Student: How does a small protein grip a site where greasy side chains sit among charged ones? Our target, an antirestriction protein from Desulfovibrio piger, offers helices with methionines, isoleucines and a proline, bordered by acidic loops.

Tutor: It has to cover the nonpolar surface without stranding charges away from water. The structures and outcomes we discuss are all predictions, with no measured affinities behind them.

Student: The target sequence is: MQIKDSIVAREAMMTSIIKHFGEVAPMVEHNVFSWMNFLSEDYDGGMWDYHELSNGGFYMTPPAGMYKVHQKGNMFCEVISAQLAGIIATYFSLYSLSLRDYEDAEFYYKYICLLNEYIDQLDPKSRKLVLSALD

The starting minibinder, 73 residues long, is: MEKFKKYESPEEIIEALKKRYNEFMEMYENNDKEAAKERFKEFLEAILEYLKEEQGLTEEEVKEIKEGLLKFI

A model of the two together, with the target as the first chain:
């Protein structure tokens, strides 16, 4: 079954992120921004989009464009789309929160698993880029 | 249906949200903390509405929680 990716309308963004993450939504959002800033010198802020996935997943994307993403831990360094950069930054945000907040770890892991399902359906080149960055 | 722990009282919610506020503020440098407070306040109304619906809070309970948090923030 193919997972549908829908951009959340501006007026529904707060409702969307709170519905997914409740009281930890501020931390999730900010941690995504922090990861994006860490991963890419090209990132200079701007208006992000929220994505609802039809499997129940969620991720965020930076402003449209291309980003040089440098994951220093595994030597990944590639110029990739805002969509892929957003998937990577969201993944790292959820993963790092899952390690720091043991009490909520199962909840964050649920969303990581939903995002993994979406990553698996990406075209082979995009999937390889994302998985290489996350390795 | 439940994203996180079901709370047993307004007092427990206040303490949980104080903890979340402190966690959020730790993510910011000192010169960014005023903007961080304002961003958290933007989330707070929606978080309280979410908790009201998910946990069956009364309007008085929501008011109590909001007042307790705003004194702390």
């Amino acid at each position: 079954m193919q997972i549908k990716d829908s951009i959340v309308a501006r007026e529904a963004m707060m409702t969307s992120i709170i519905k997914h993450f409740g009281e930890v939504a501020p931390m999730v959002e900010h941690n995504v921004f922090s990861w994006m800033n860490f991963l890419s010198e090209d990132y200079d802020g701007g208006m992000w989009d929220y994505h609802e996935l039809s499997n129940g997943g969620f991720y965020m994307t930076p402003p449209a464009g291309m980003y040089k993403v440098h994951q220093k831990g595994n030597m990944f360094c590639e110029v990739i789309s805002a969509q892929l950069a957003g998937i990577i930054a969201t993944y790292f945000s959820l993963y790092s929160l899952s390690l720091r907040d043991y009490e909520d770890a199962e909840f964050y892991y649920k969303y990581i698993c939903l995002l993994n399902e979406y990553i698996d359906q990406l075209d082979p080149k995009s999937r390889k880029l994302v998985l290489s960055a996350l390795d | 249906m439940e994203k996180f722990k079901k709370y047993e009282s307004p007092e427990e919610i206040i303490e949980a949200l104080k903890k979340r506020y402190n966690e959020f503020m730790e993510m910011y440098e000192n010169n960014d903390k005023e903007a961080a407070k304002e961003r958290f306040k933007e989330f707070l109304e929606a978080i309280l509405e979410y908790l009201k619906e998910e946990q069956g809070l009364t309007e008085e309970e929501v008011k109590e929680i909001k007042e307790g948090l705003l004194k702390f923030i």

Tutor: That is our first parent, the design a variant must beat. It binds in the model through an N-terminal loop and two helices. I'll say "target" before target residues; all others belong to the binder.

Student: What happens with E8K/Y50L?

Tutor: It is predicted to bind better and becomes the parent. In helix 2, Y50 lies against target I18 and G22, while leucine keeps only the isoleucine, a natural nonpolar partner. Loop position 8 has no stable contact with either charge. The contacts don't reveal which substitution helps.

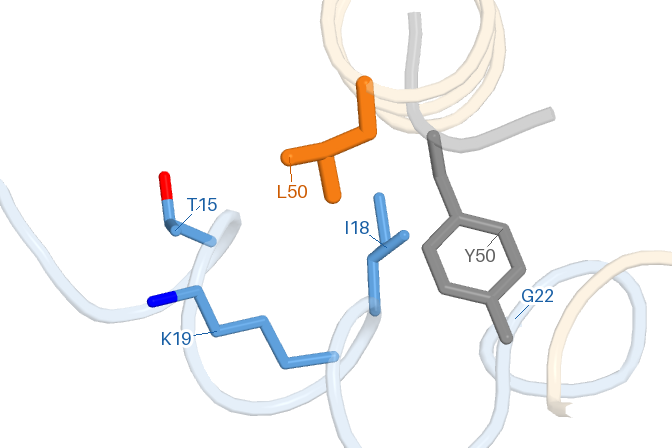
Y50L beside target T15, I18, K19 and G22, with the old side chain gray, the new one orange and target residues blue. In every panel, a dashed line is a polar contact in that particular model; a bond that most other predictions lack is treated as absent in the text.

Student: What about F40W/F43Y, both in helix 2?

Tutor: This variant underperforms in silico. Either ring at 40 rests on target P26. Y43 keeps phenylalanine's contacts with target M14, I18, A25 and P26, and hydrogen-bonds to target E29 instead of packing against it. That bond may not repay the cost of taking polar groups out of water, though W40 could also be responsible.

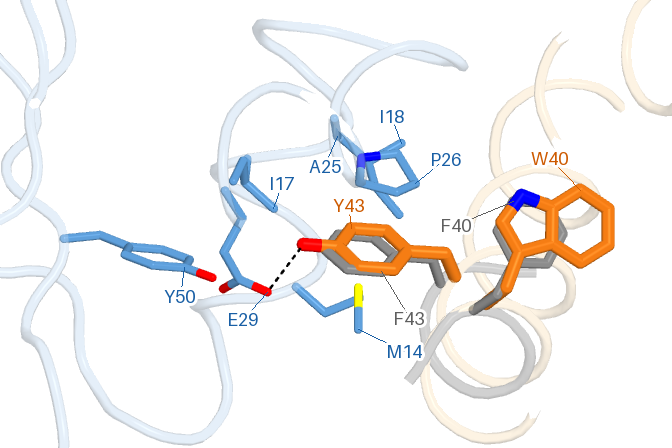
F40W/F43Y with target M14, I18, A25, P26 and E29.

Student: And E42M/F43V?

Tutor: Predicted binding is much weaker. Position 42 only grazes target M14 before and after. Valine at 43 still meets target M14, I18 and P26 but loses A25 and E29, so it probably underfills the space the ring occupies.

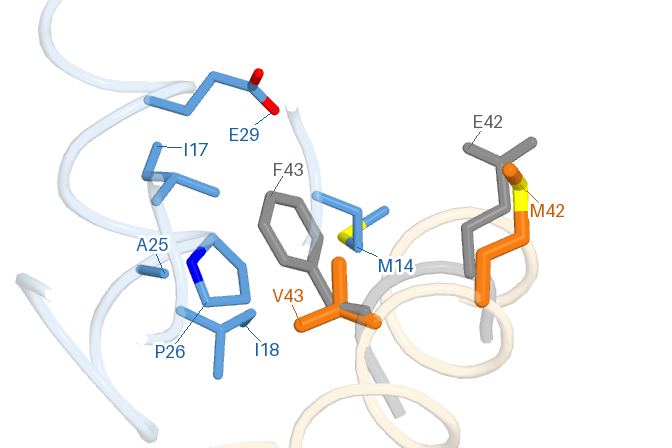
E42M/F43V with target M14, I18, A25, P26 and E29.

Student: How does F24V/F40Q fare?

Tutor: It is computed to be unfavorable. In helix 1, V24 retains contact with target P26 and M27, but Q40 scarcely reaches that proline. Aromatic faces pack well on proline rings, so removing both phenylalanines plausibly leaves it poorly covered.

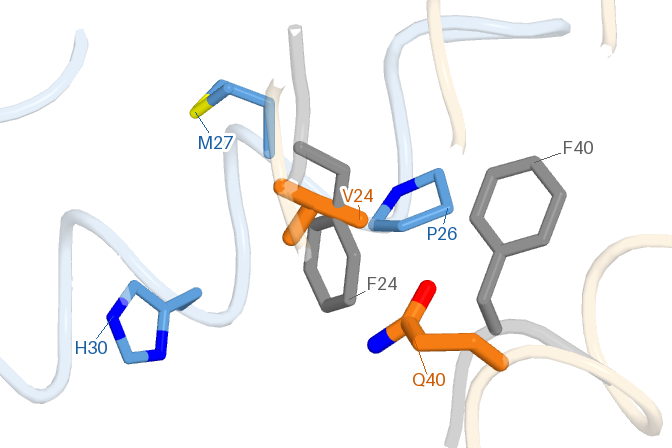
F24V/F40Q near target P26, M27 and H30.

Student: What does M27F/E42H do?

Tutor: It is predicted to bind worse. The binder's M27, in helix 1, packs against target M27, H30 and N31, with a hydrogen bond to H30 involving backbone. Phenylalanine gives up that bond and target N31, touching target R100 instead, while H42 settles against target M14. A flexible chain may fit at 27 better than a rigid ring.

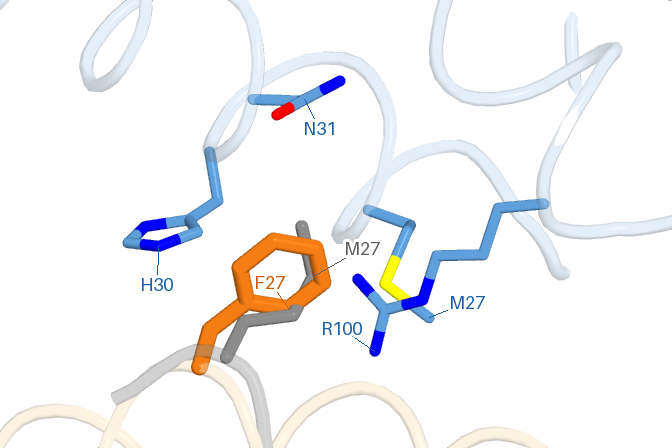
M27F among target M27, H30, N31 and R100.

Student: And F43L/I47T?

Tutor: The pair underperforms badly in silico. Leucine, like valine, misses target A25 and E29. One turn along, threonine still touches target I18 but offers it a hydroxyl and less hydrocarbon. Both substitutions likely thin the nonpolar contact.

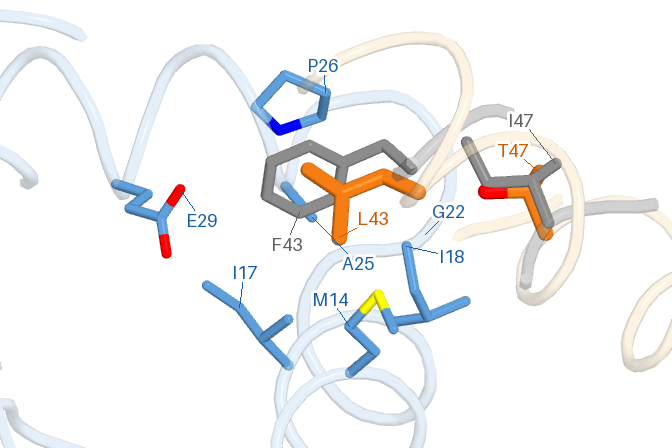
F43L/I47T near target M14, I18, A25, P26 and E29.

Student: What comes of R20Y/F40Y?

Tutor: Predicted binding is about unchanged, so the parent stays. R20, in helix 1, forms salt bridges with target E23 and D104. Tyrosine loses them but preserves the packing on target E23, V24 and M27, and Y40 still covers target P26. Those salt bridges may be worth little overall.

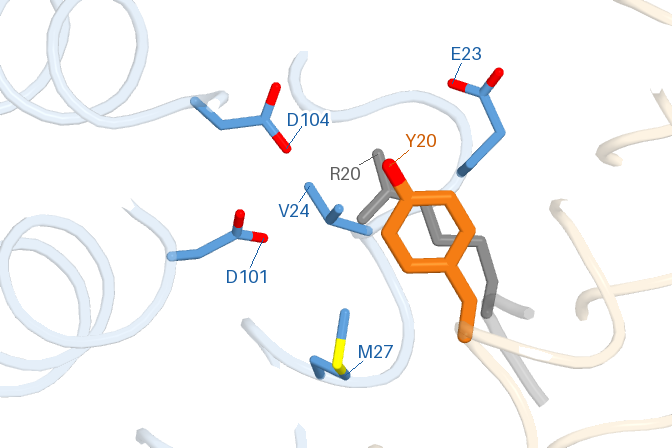
R20Y beside target E23, V24, M27 and D104.

Student: How about R20A/Y28T?

Tutor: It outperforms in silico and is the new parent. Alanine keeps only the packing on target E23. Further along helix 1, threonine loses tyrosine's hydrogen bond to target H30 and hardly touches it. Meanwhile the loop's K3 gains a salt bridge to target E23. Perhaps trimming bulk lets the binder settle differently, but neither substitution can be credited alone.

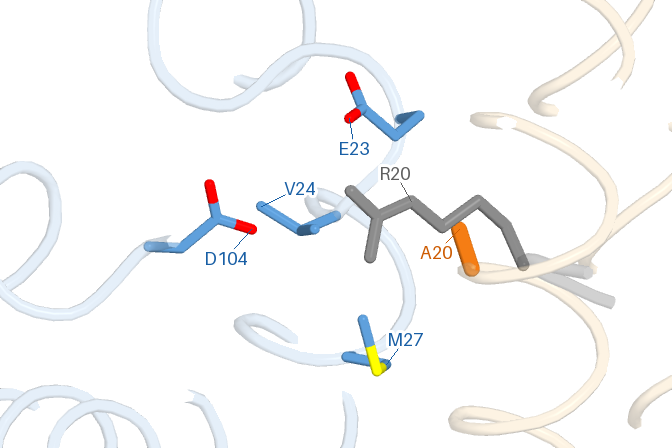
R20A beside target E23, V24, M27 and D104.

Student: What of F24Y/I47P?

Tutor: It is computed to be strongly unfavorable. Y24 matches phenylalanine's contacts with target P26, M27 and H30, and P47 still meets target I18. However, A46 and L50 lose their target contacts. Proline lacks the backbone NH that a helix needs, so I suspect it distorts helix 2.

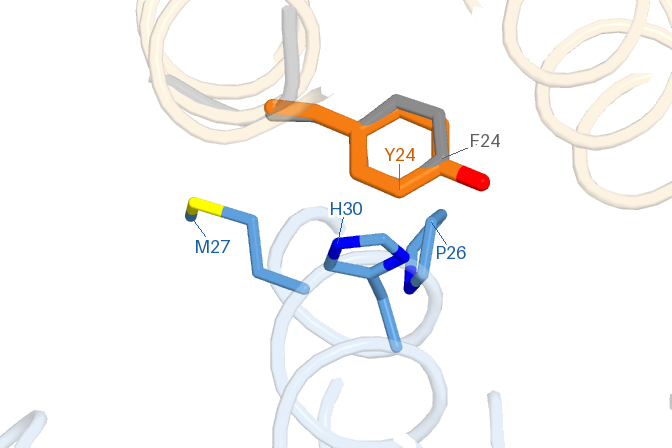
F24Y against target P26, M27 and H30.

Student: And K19Q/F43I?

Tutor: Predicted binding is far weaker. In helix 1, K19 pairs with the acidic target D101 and E103, whereas neutral glutamine finds no lasting partner. Isoleucine at 43 loses target I17 and A25. Lost charge pairing and lost packing could both matter.

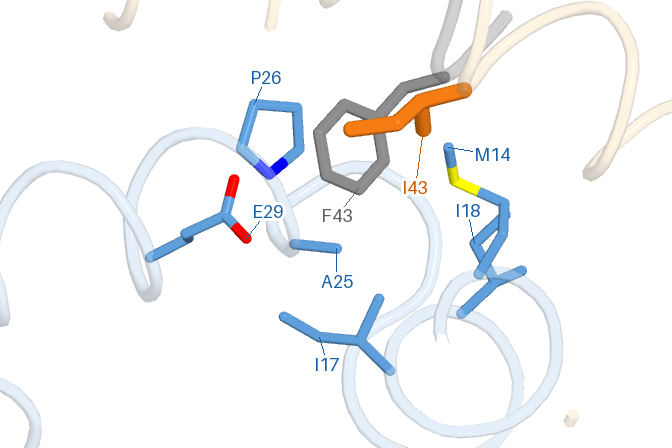
F43I with target M14, I17, I18, A25 and P26.

Student: What happens with F24V/T28I?

Tutor: This variant is predicted to bind worse. Valine no longer reaches target H30, although I28 now packs there. Both variants containing F24V lose ground, which suggests that target P26 and M27 prefer a broad ring over them.

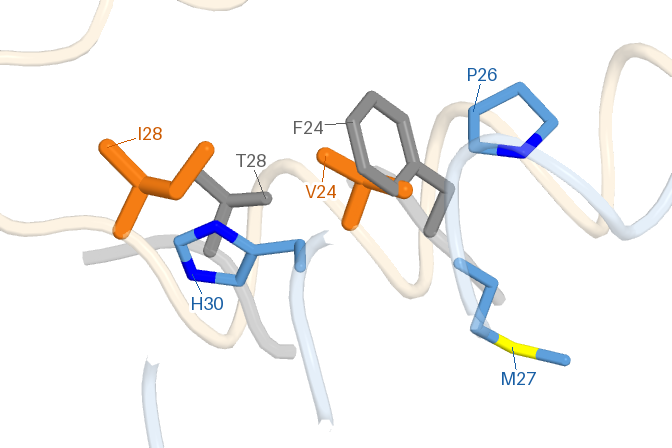
F24V/T28I near target P26, M27 and H30.

Student: And A20N/A46W?

Tutor: It underperforms in silico. N20 hydrogen-bonds to the backbone of target E23, and W46, in helix 2, adds target I18 to alanine's contact with target M14. But K3 loses its salt bridge to target E23, and M1 leaves target I18. The new contacts may come at the N-terminal loop's expense.

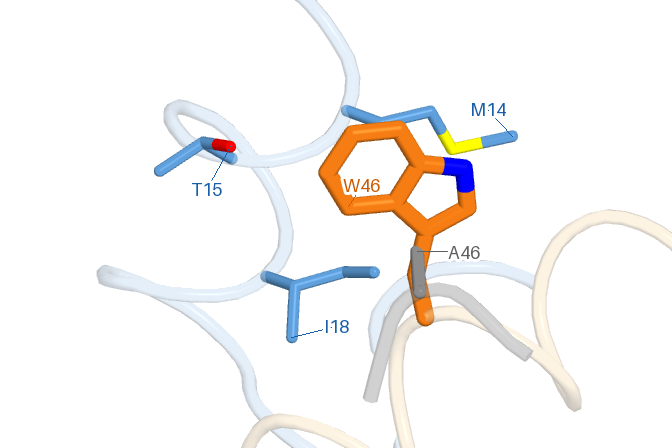
A46W beside target M14, T15 and I18.

Student: How does L17P/F43Y do?

Tutor: It is predicted to bind far worse. L17 packs on target E23, which proline only brushes. Y43 keeps the ring's contacts and again hydrogen-bonds to target E29. A proline disrupting helix 1 is the likelier cause, though tyrosine may share the blame.

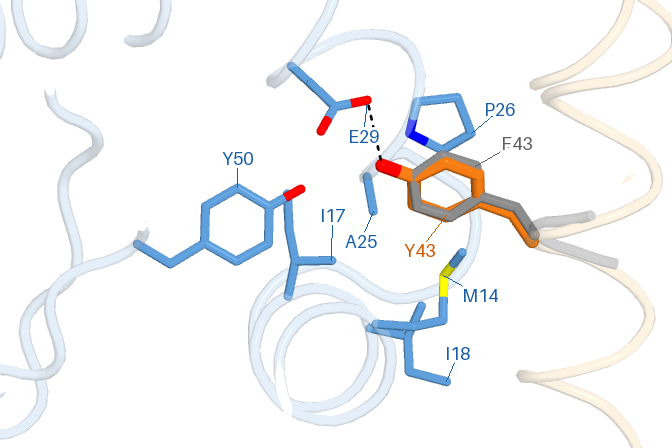
F43Y with target M14, I17, I18, A25, P26 and E29.

Student: What about F43W/L50Y?

Tutor: Predicted binding is stronger, and this variant takes over as parent. Tryptophan keeps target M14, I17, A25 and P26, trading target I18 for E29. The restored Y50 covers target T15, I18 and K19, as leucine does in the previous parent. In the loop, F4 picks up target I18 and M1 hydrogen-bonds to target Y111. The larger ring at 43 may fill the site better, but its effect isn't separated from tyrosine's.

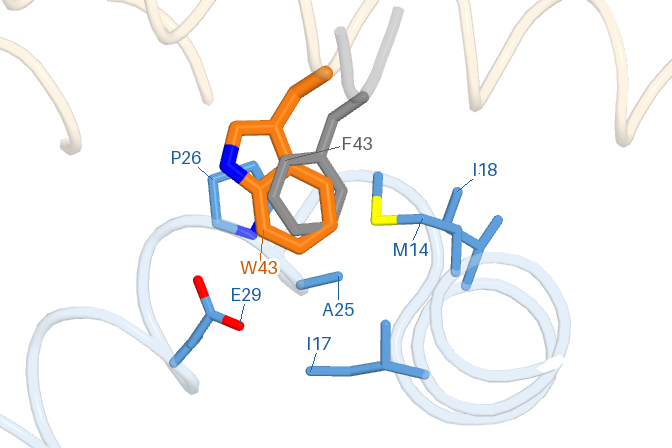
F43W with target M14, I17, I18, A25, P26 and E29.

Student: And A20G/E54D?

Tutor: The pair is computed to be very unfavorable. Alanine here touches target E23 and M27, while glycine barely meets even the glutamate. In helix 2, the shorter aspartate loses E54's contact with target T15. Both newcomers also form helices less readily, which may add to the loss.

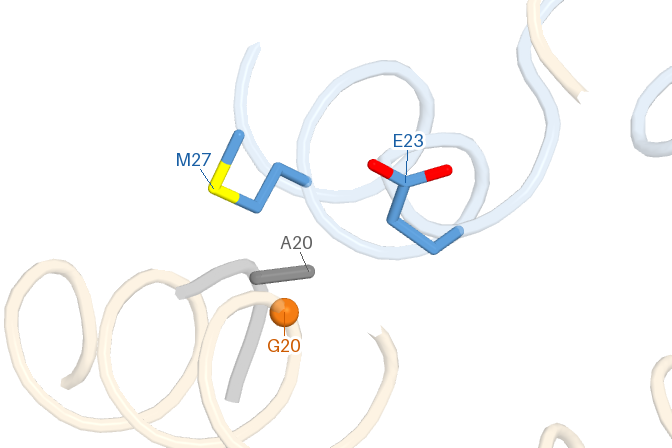
A20G next to target E23 and M27.

Student: E2D/E23D keeps both charges. How does it fare?

Tutor: It underperforms by a wide margin in silico. The loop's E2 packs on target K19, and the binder's E23, in helix 1, on target M27. The aspartates lose both contacts, yet D23 remains near the like charge of target D101. Glutamate's extra methylene seems to provide useful reach.

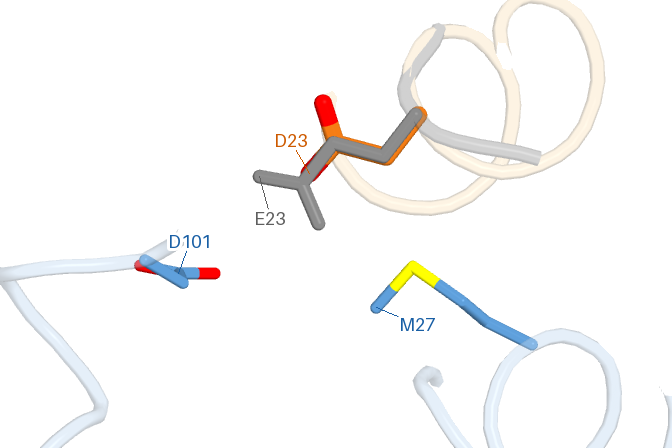
The binder's E23D near target M27 and D101.

Student: What does M27H/W43I give?

Tutor: Much weaker predicted binding. Histidine hydrogen-bonds to target R100 but abandons target H30 and N31. Isoleucine loses target I17 and E29, and several N-terminal loop contacts vanish. This fits a need for a large ring at 43, although H27 may contribute.

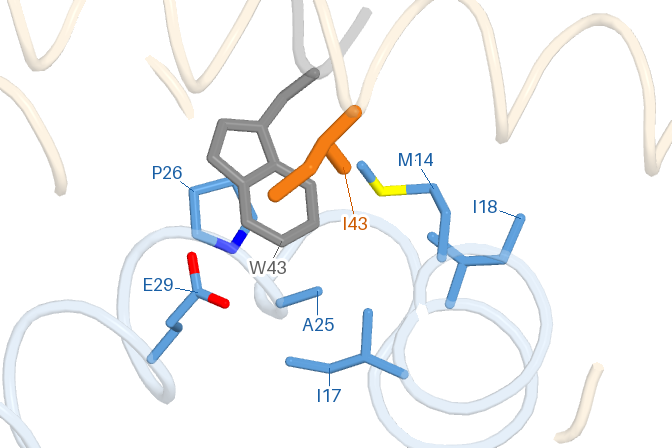
W43I with target M14, I17, A25, P26 and E29.

Student: And F4L/A46K?

Tutor: It is computed to be roughly neutral, and the parent stands. F4 touches target I18, G22 and E23, while leucine keeps only the glycine. K46 packs on target M14, which alanine just skims, and K3 gains contact with target D104. Either these positions are tolerant or the changes offset each other.

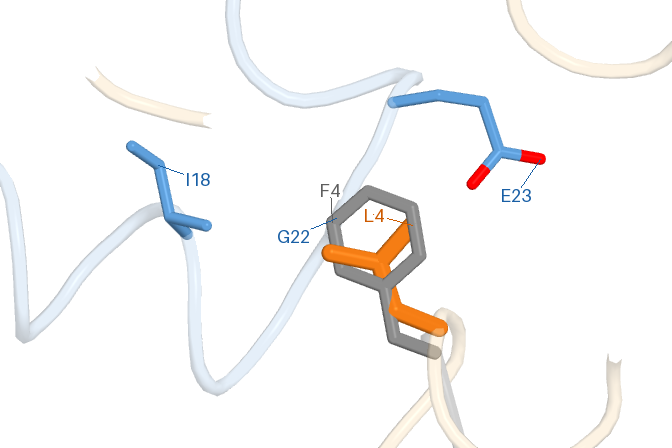
F4L beside target I18, G22 and E23.

Student: Which design is best overall?

Tutor: The F43W/L50Y variant, which carries E8K/R20A/Y28T/F43W relative to the start, with tyrosine back at 50. It is predicted to bind far better than the starting design, and its modelled interface is confident.

Its sequence is: MEKFKKYKSPEEIIEALKKAYNEFMEMTENNDKEAAKERFKEWLEAILEYLKEEQGLTEEEVKEIKEGLLKFI

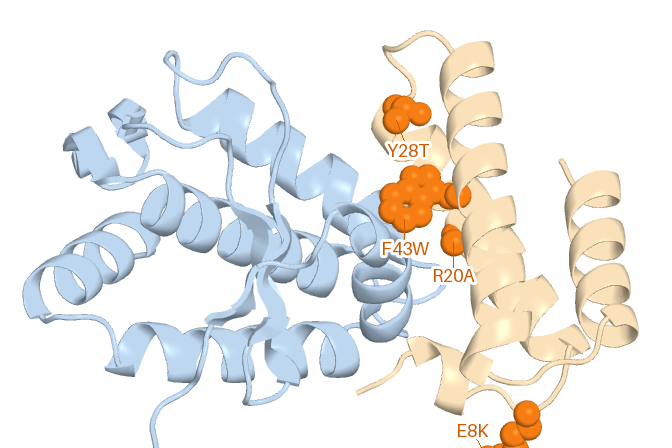
The final complex, with the target pale blue, the binder pale orange and side chains that differ from the start as orange spheres.

Student: So what does this target want from a binder?

Tutor: Substitutions come in pairs, so single-position preferences are inferences. The predictions favor a large aromatic at 43, tryptophan in the best design, against target M14, I17, A25 and P26. Around it they favor rings at 24 and 40 over target P26, isoleucine at 47 and leucine or tyrosine at 50 on target I18, and flexible methionine at 27 by target H30 and N31.

At the edges, the favored design has alanine at 20, threonine at 28 and full-length glutamates at 2, 23 and 54. Lysines at 3, 6 and 19 meet the target's acidic loops, and R39 pairs with target E29.

The predictions argue against aliphatic side chains at 43, valine at 24, proline or glycine at the helical positions tried, and shortening those glutamates. They also caution against counting on an added hydrogen bond, since variants that gain one at 20, 27 or 43 are still predicted to bind worse.